# Mutations in an antibody Fv against a helix-turn-helix protein

The starting design was an antibody Fv that sat across the helices and loops of its target, a helix-turn-helix domain-containing protein from Bacillota. All structures and binding outcomes here were predicted by computer, and none was measured.

Target sequence: MFNIAWKGADTLLKSNEAYKLVFREYPDVVNVEQMCEMLGGISTKTGYRLLKQNKIKHFKIGRSYKIPKLHIFEYLDVVQESNA

Starting design, numbered sequentially along each chain: VH: EVQLVQSGAEVKKPGSSVKVSCKASGGKFRNYYYSWVRQAPGQGLEWMGAIILKADYANYAQKFQGRVTITADESTSTAYMELSSLRSEDTAVYYCARGPIYKGYFQYWGQGTLVTVSS VL: NFMLTQPHSVSESPGKTVTISCTRSSGSIRRFGAQWYQQRPGSAPTTVIYENSKRASGVPDRFSGSIDSSSNSASLTISGLKTEDEADYYCQSSDNRGGDFVFGGGTKLTVL

Here is the predicted structure of the unmutated complex.
């Protein structure tokens, strides 16, 4: 078994592996502040820009942005789309 | 294999600027953050700032805010650090280091670039 | 804003075990993570331990990292000390999984 975290973003994970290894402390759907923490501590201004530009798939409930962790994994190039 | 290769040593006068380059090989350049860390003679490591190119975002340590600019050029896989208004206390070895943007650690380090500031 | 505190120096004999401590002043070191870097004289740092206890590629298993949540500290333990282990060791942590990186002051390990 390779050390996936050491190989960095070029090593794709299956989605169930990504949920076990990456961001376990965050809920399955996060708010903008949580997303910004996960994206390397970027500002919320930058986080809202990414969402408004549709760089990260999301949805809204009322005025609040909601971002499924899977879409953050996809943005970071962490997950693969097919199983081997 | 991953390598971070930095530009050569520089000698600068007080009040001038220096720009150090860090060429990365291996991996997708945009999937990492690139940090700059300096070490004055006989001193410890001091983080200066980092760039997350994928998010078009740079973050700087408060001590260097206003004097440091960190940029990157994806087409050449090169990160840059520019430090302005140089003083003698800026004499140090400057390292680039990188890690995955969703992690809080440096995975690989450049060889270092000695910048000497003297009159 | 937080600080990481390390002893200035430690020493131990070849074949023995040494532990280098790193105490975080605020915020959970377990949550934010602790890393360890080795710097031999005249060389760039290299990563030894990341994410509290994981060894970087090529690092011998005699290097181990651990966390003590009650004292909010990380430890680097080196067993079977060799003269080649003589180096400066830095711990590092952050506030935001990749933002606001902080290094400890470093610990000089002498192998006598």

In CDR-H3, heavy Ile101 and Tyr102 covered a hydrophobic patch formed by target Val22, Phe23, Leu76 and Val78. Heavy Lys54 paired with target Asp77, while both chains surrounded target Trp6. CDR-L3 lay beside the target's Gly40–Gly41 loop. Each candidate was made from, and compared with, the working design, meaning the best so far.

## Threonine in place of light Gly98

With threonine in place of light Gly98, the interface was predicted to become stronger. This CDR-L3 residue grazed target Gly40 before and Gly41 afterward. The larger change came at light Asn96, which gained hydrogen bonds to target Tyr26 and the Glu37 backbone. Threonine, being less flexible than glycine, may have steadied the loop without adding charge. The mutation was carried forward.

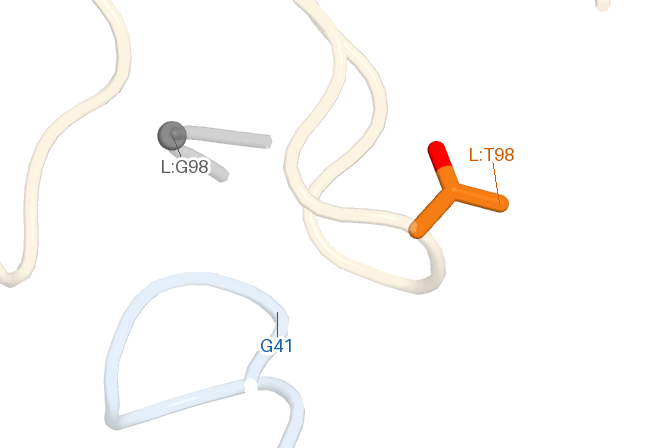
Light Thr98 (orange) in place of glycine (gray) near target Gly41 (blue), with the old binder laid onto the new pose. In every panel, a dashed line is a polar contact in that particular model; a bond that most other predictions lack is treated as absent in the text.

## Serine in place of heavy Lys54

Modelled binding fell sharply with serine in place of heavy Lys54. From CDR-H2, lysine had packed against and hydrogen-bonded to target Tyr75, besides forming its salt bridge with Asp77. The candidate had no reliable pose, but a short, neutral serine probably could not replace that reach or charge. Lysine stayed.

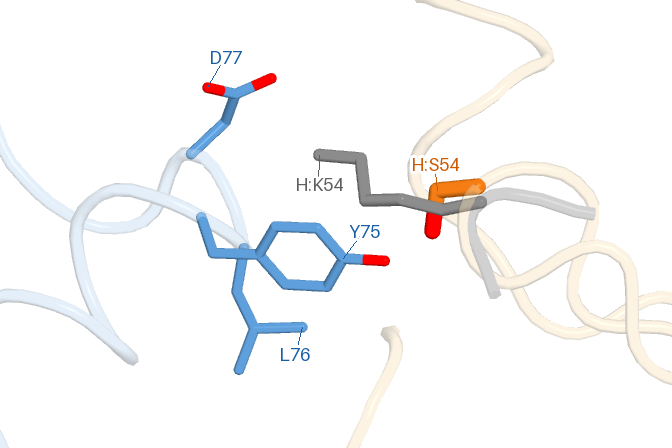
Serine in place of heavy Lys54, laid onto the earlier pose beside target Tyr75, Leu76 and Asp77.

## Tyrosine in place of light Arg97

The predicted outcome of tyrosine in place of light Arg97 was a large loss of binding. In the working design, this CDR-L3 arginine rested against target Glu37. The candidate could not be placed with confidence, perhaps because it lacked a positive charge beside that acidic residue, and it was dropped.

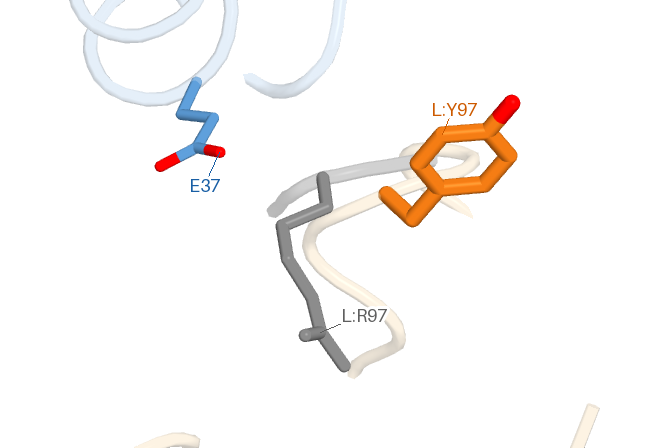
Tyrosine in place of light Arg97, overlaid on the earlier pose near target Glu37.

## Aspartate in place of light Thr98

Aspartate in place of light Thr98 looked like a long step backward in the prediction. Threonine had only brushed target Gly41, so lost contact explained little, and no dependable pose emerged. A carboxylate may have been poorly tolerated near the backbone carbonyls of the target loop. Threonine remained.

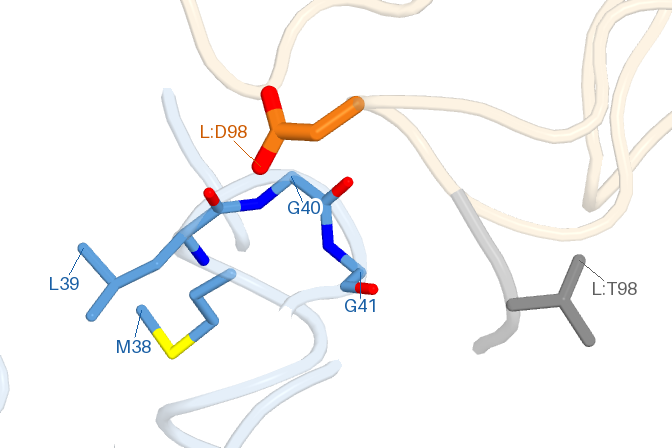
Aspartate in place of light Thr98, laid onto the earlier pose beside target Met38 through Gly41.

## Leucine in place of heavy Asp56

According to the model, leucine in place of heavy Asp56 likely diminished binding severely. This CDR-H2 aspartate had hydrogen-bonded to target Arg49 through its own backbone, which leucine could also do in principle. With no trustworthy pose, the cause was uncertain, though aspartate's charge may have suited the nearby arginine. Aspartate was retained.

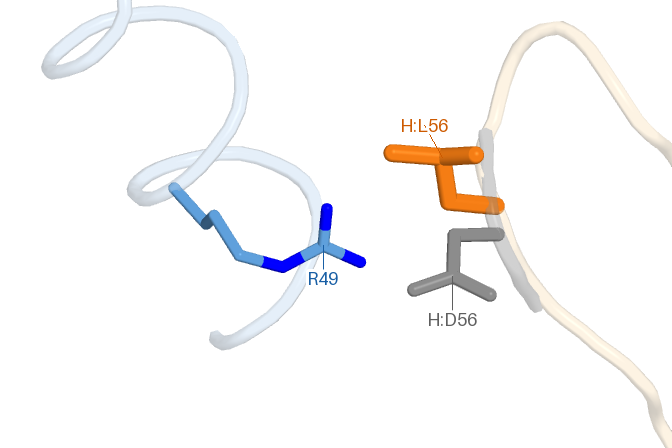
Leucine in place of heavy Asp56, overlaid on the earlier pose near target Arg49.

## Arginine in place of heavy Tyr32

There was reason to expect that arginine in place of heavy Tyr32 left binding about the same. In CDR-H1, a hydrogen bond to target Asp10 became a salt bridge. Elsewhere, the heavy Ala55 backbone gained a hydrogen bond to target Tyr75, while light Arg31 lost its salt bridge with target Glu37. These changes may have cancelled, and tyrosine stayed.

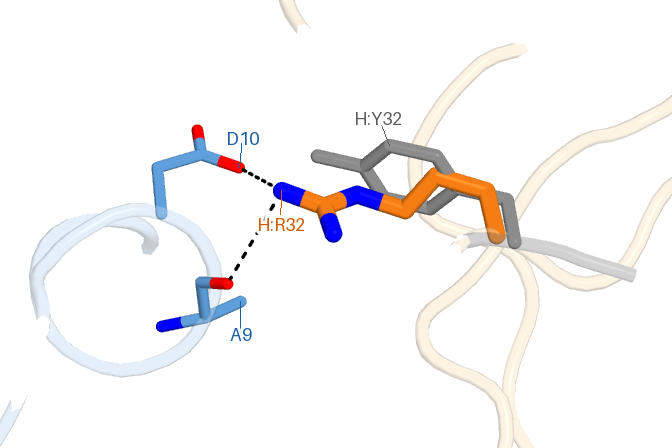
Arginine in place of heavy Tyr32, with target Ala9 and Asp10.

## Proline in place of heavy Ile101

With proline in place of heavy Ile101, the interface was predicted to become far weaker. Isoleucine had nestled against target Leu39 and Leu76, a good hydrophobic match. Proline reaches less far and restricts the backbone, so it may have distorted CDR-H3. The candidate found no convincing pose and was set aside.

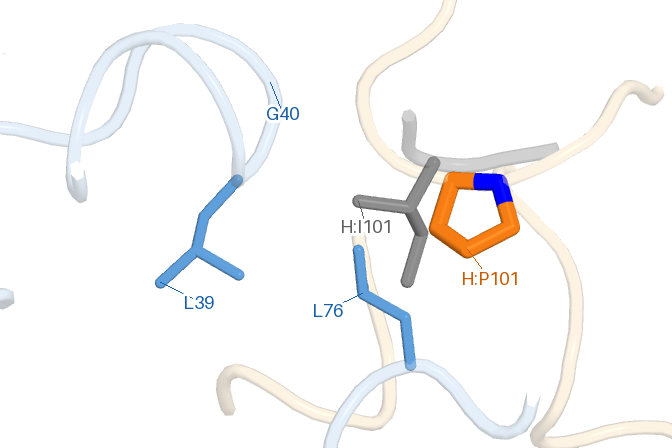
Proline in place of heavy Ile101, laid onto the earlier pose beside target Leu39, Gly40 and Leu76.

## Lysine in place of light Ser57

Computed binding dropped steeply with lysine in place of light Ser57. This CDR-L2 serine had no persistent target contact in the working design, and the candidate's placement was uncertain, so contacts did not explain the result. Serine was kept.

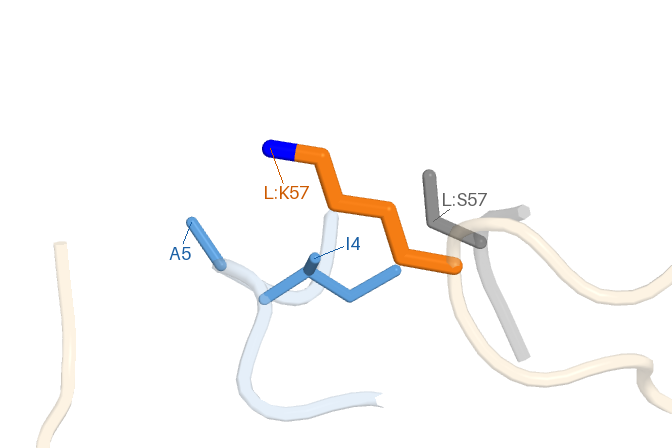
Lysine in place of light Ser57, overlaid on the earlier pose near target Ile4 and Ala5.

## Lysine in place of heavy Pro100

The predicted outcome of lysine in place of heavy Pro100 was a gain in binding. Proline had scarcely reached target Ala9, whereas lysine lay against it and hydrogen-bonded to its backbone. A longer, more flexible residue apparently fitted this part of CDR-H3 better, even though light Arg31 lost its salt bridge with target Glu37. The mutation joined the working design.

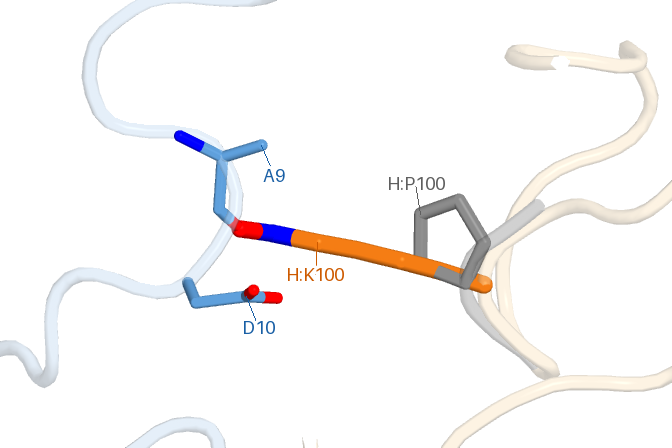
Lysine in place of heavy Pro100, with target Ala9 and Asp10.

## Phenylalanine in place of heavy Gln107

Phenylalanine in place of heavy Gln107 looked like a step backward in the model. This CDR-H3 glutamine had packed against target Trp6 and used its own backbone to hydrogen-bond to it. Phenylalanine touched both Ala5 and Trp6 but lacked the bond. Its rigid ring may have fitted awkwardly in this crowded region, and glutamine stayed.

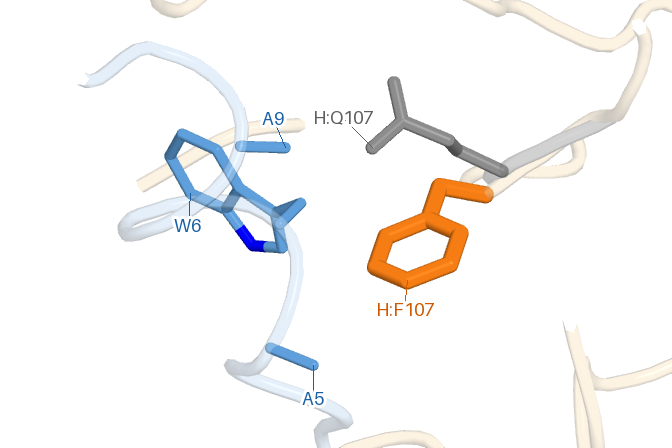
Phenylalanine in place of heavy Gln107, with target Ala5, Trp6 and Ala9.

## Arginine in place of heavy Tyr33

By the model's account, arginine in place of heavy Tyr33 likely enhanced binding. The CDR-H1 tyrosine had made no lasting contact, but arginine lay against target Gly40 and hydrogen-bonded to its backbone. Glycine leaves its backbone accessible, which probably suited a long hydrogen-bond donor. Although light Asn96 lost its hold on target Glu37, this candidate became the working design.

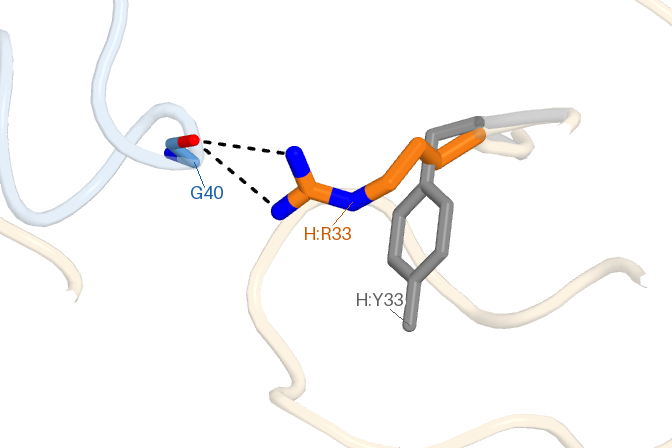
Arginine in place of heavy Tyr33, with target Gly40.

## Methionine in place of heavy Gln107

Methionine in place of heavy Gln107 was expected to make binding neither stronger nor weaker. Glutamine had held target Trp6, while methionine made no stable contact and the pose shifted. Heavy Tyr105 lost its packing and heavy Tyr108 its hydrogen bond with Trp6, and heavy Tyr32 lost its bond to target Asp10. The contacts did not explain why this cost so little. Glutamine remained.

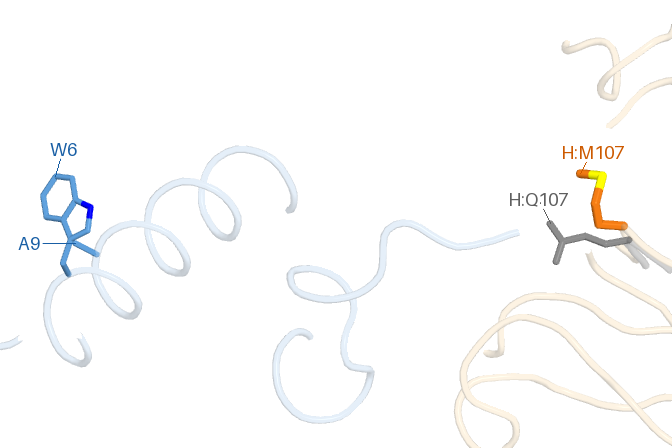
Methionine in place of heavy Gln107, with target Trp6 and Ala9.

## Histidine in place of light Gly99

With histidine in place of light Gly99, the modelled interface became weaker. Glycine had only skimmed target Gly40 and Gly41, while histidine packed against both and bonded to their backbones. However, heavy Arg33 lost its packing against Gly40, and light Asn96 lost its hydrogen bonds to target Tyr26 and Gly41. The added bulk in CDR-L3 seemed to displace more useful contacts, and glycine was kept.

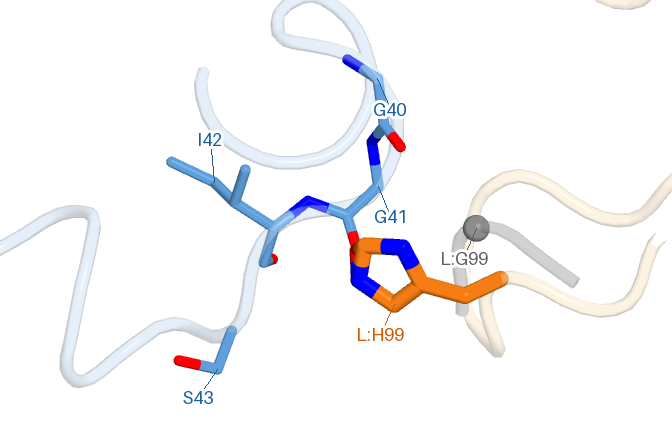
Histidine in place of light Gly99, with target Gly40 through Ser43.

## Methionine in place of heavy Lys100

Predicted binding held about level with methionine in place of heavy Lys100. Packing against target Ala9 replaced the hydrogen bond to its backbone, and heavy Tyr108 lost its bond to target Trp6. This suggested that lysine's advantage over proline came from reach or backbone freedom more than from charge. Lysine stayed.

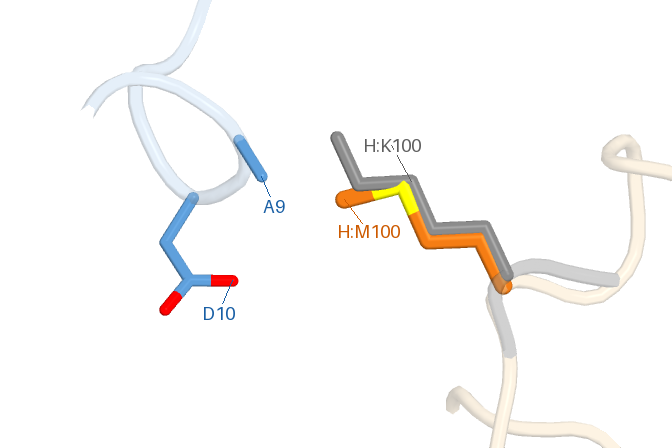
Methionine in place of heavy Lys100, with target Ala9 and Asp10.

## Phenylalanine in place of heavy Tyr108

The computed outcome of phenylalanine in place of heavy Tyr108 was no real change in binding. Without the hydroxyl, this CDR-H3 residue lost its hydrogen bond to the backbone of target Trp6 but still packed against that residue. The ring therefore seemed to matter more than the bond. The mutation was not adopted.

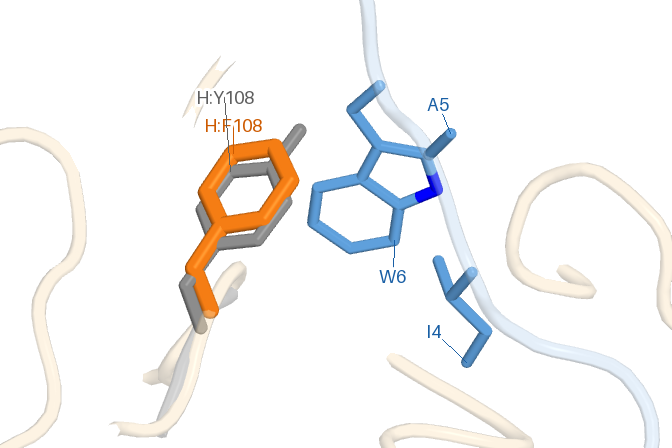
Phenylalanine in place of heavy Tyr108, with target Ile4, Ala5 and Trp6.

## Leucine in place of light Asp100

Leucine in place of light Asp100 looked like a wash in the prediction. Neither residue consistently reached the target from this CDR-L3 position, which probably explained why exchanging a charge for a hydrophobic group mattered so little. Aspartate remained.

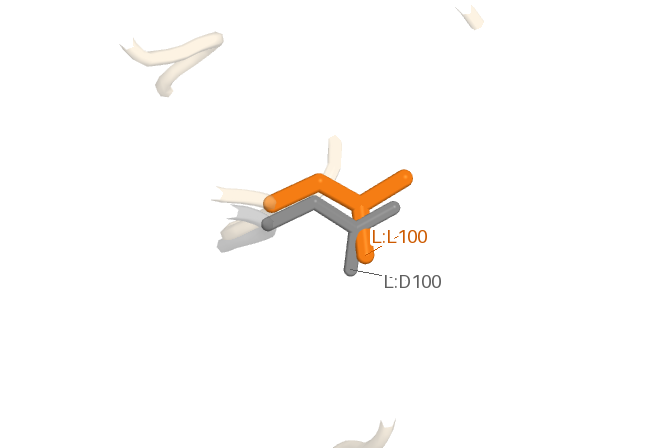
Leucine in place of light Asp100, with no target residue close enough to draw.

## Aspartate in place of heavy Ala55

The model indicated that aspartate in place of heavy Ala55 likely reduced binding greatly. This CDR-H2 alanine had bonded through its backbone to target Arg49, and the candidate had no credible pose. Aspartate might seem a natural partner for arginine, but its charge may instead have been buried near target Leu39, Ile42 and Leu50. Alanine was retained.

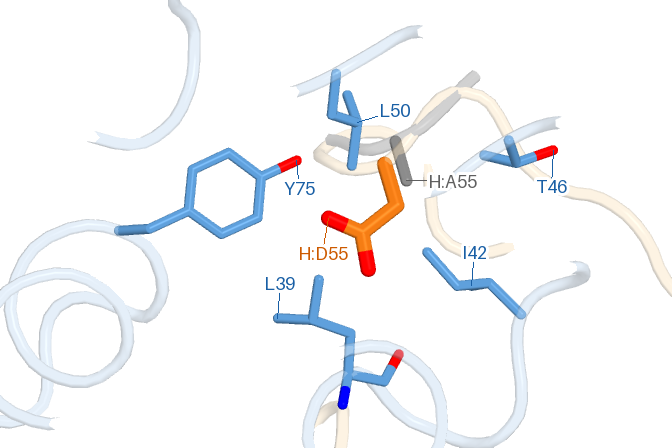
Aspartate in place of heavy Ala55, laid onto the earlier pose among target Leu39, Ile42, Thr46, Leu50 and Tyr75.

## Lysine in place of heavy Tyr57

There was reason to expect weaker binding with lysine in place of heavy Tyr57. The CDR-H2 tyrosine had spread across target Ile42, Ser43 and Thr46, whereas lysine merely grazed Thr46. A slender, charged side chain probably could not cover that surface as a ring did, and tyrosine stayed.

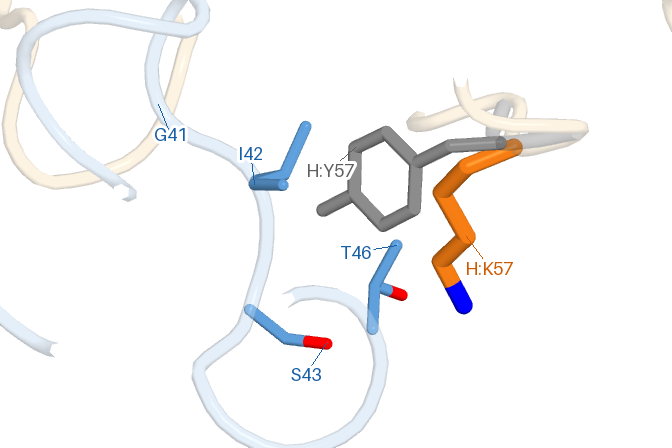
Lysine in place of heavy Tyr57, with target Gly41, Ile42, Ser43 and Thr46.

## The resulting design and what the target favored

The best design carried threonine in place of light Gly98, lysine in place of heavy Pro100 and arginine in place of heavy Tyr33. Its predicted binding was far better than that of the starting design, and its interface was modelled with confidence.

Final sequence: VH: EVQLVQSGAEVKKPGSSVKVSCKASGGKFRNYRYSWVRQAPGQGLEWMGAIILKADYANYAQKFQGRVTITADESTSTAYMELSSLRSEDTAVYYCARGKIYKGYFQYWGQGTLVTVSS VL: NFMLTQPHSVSESPGKTVTISCTRSSGSIRRFGAQWYQQRPGSAPTTVIYENSKRASGVPDRFSGSIDSSSNSASLTISGLKTEDEADYYCQSSDNRTGDFVFGGGTKLTVL

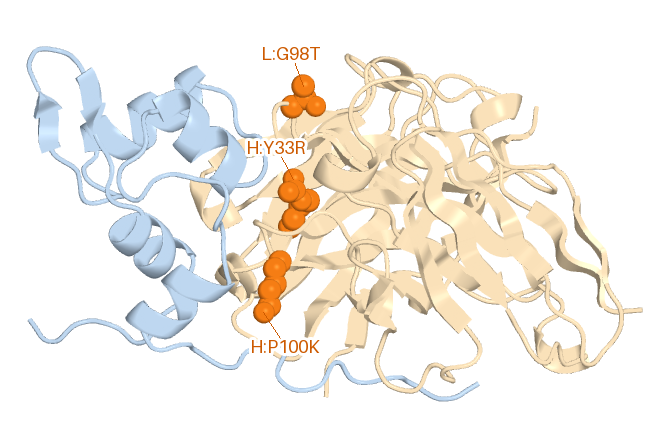
The whole final complex, with the target pale blue, the binder pale orange and side chains that differ from the start as orange spheres.

The predictions favored hydrophobic or aromatic side chains at heavy 57, 101 and 102 to cover the target's nonpolar surfaces. Target Trp6 was enclosed by heavy Tyr105, Gln107 and Tyr108 together with light Thr47, Tyr50 and Ala56, with methionine tolerated at heavy 107 and phenylalanine at heavy 108.

They also favored long, positive side chains at heavy 54 and light 97, facing target Asp77 and Glu37 respectively. Arginine at heavy 33 suited the backbone of target Gly40, and a long, flexible residue at heavy 100 suited target Ala9. In CDR-L3, threonine at light 98 and glycine at light 99 appeared to leave light Asn96 well placed for hydrogen bonding.

The predictions went most strongly against serine at heavy 54, aspartate at heavy 55 or light 98, leucine at heavy 56, proline at heavy 101, lysine at light 57 and tyrosine at light 97. They also disfavored lysine at heavy 57 and bulky rings at heavy 107 or light 99, where new contacts came at the expense of existing ones.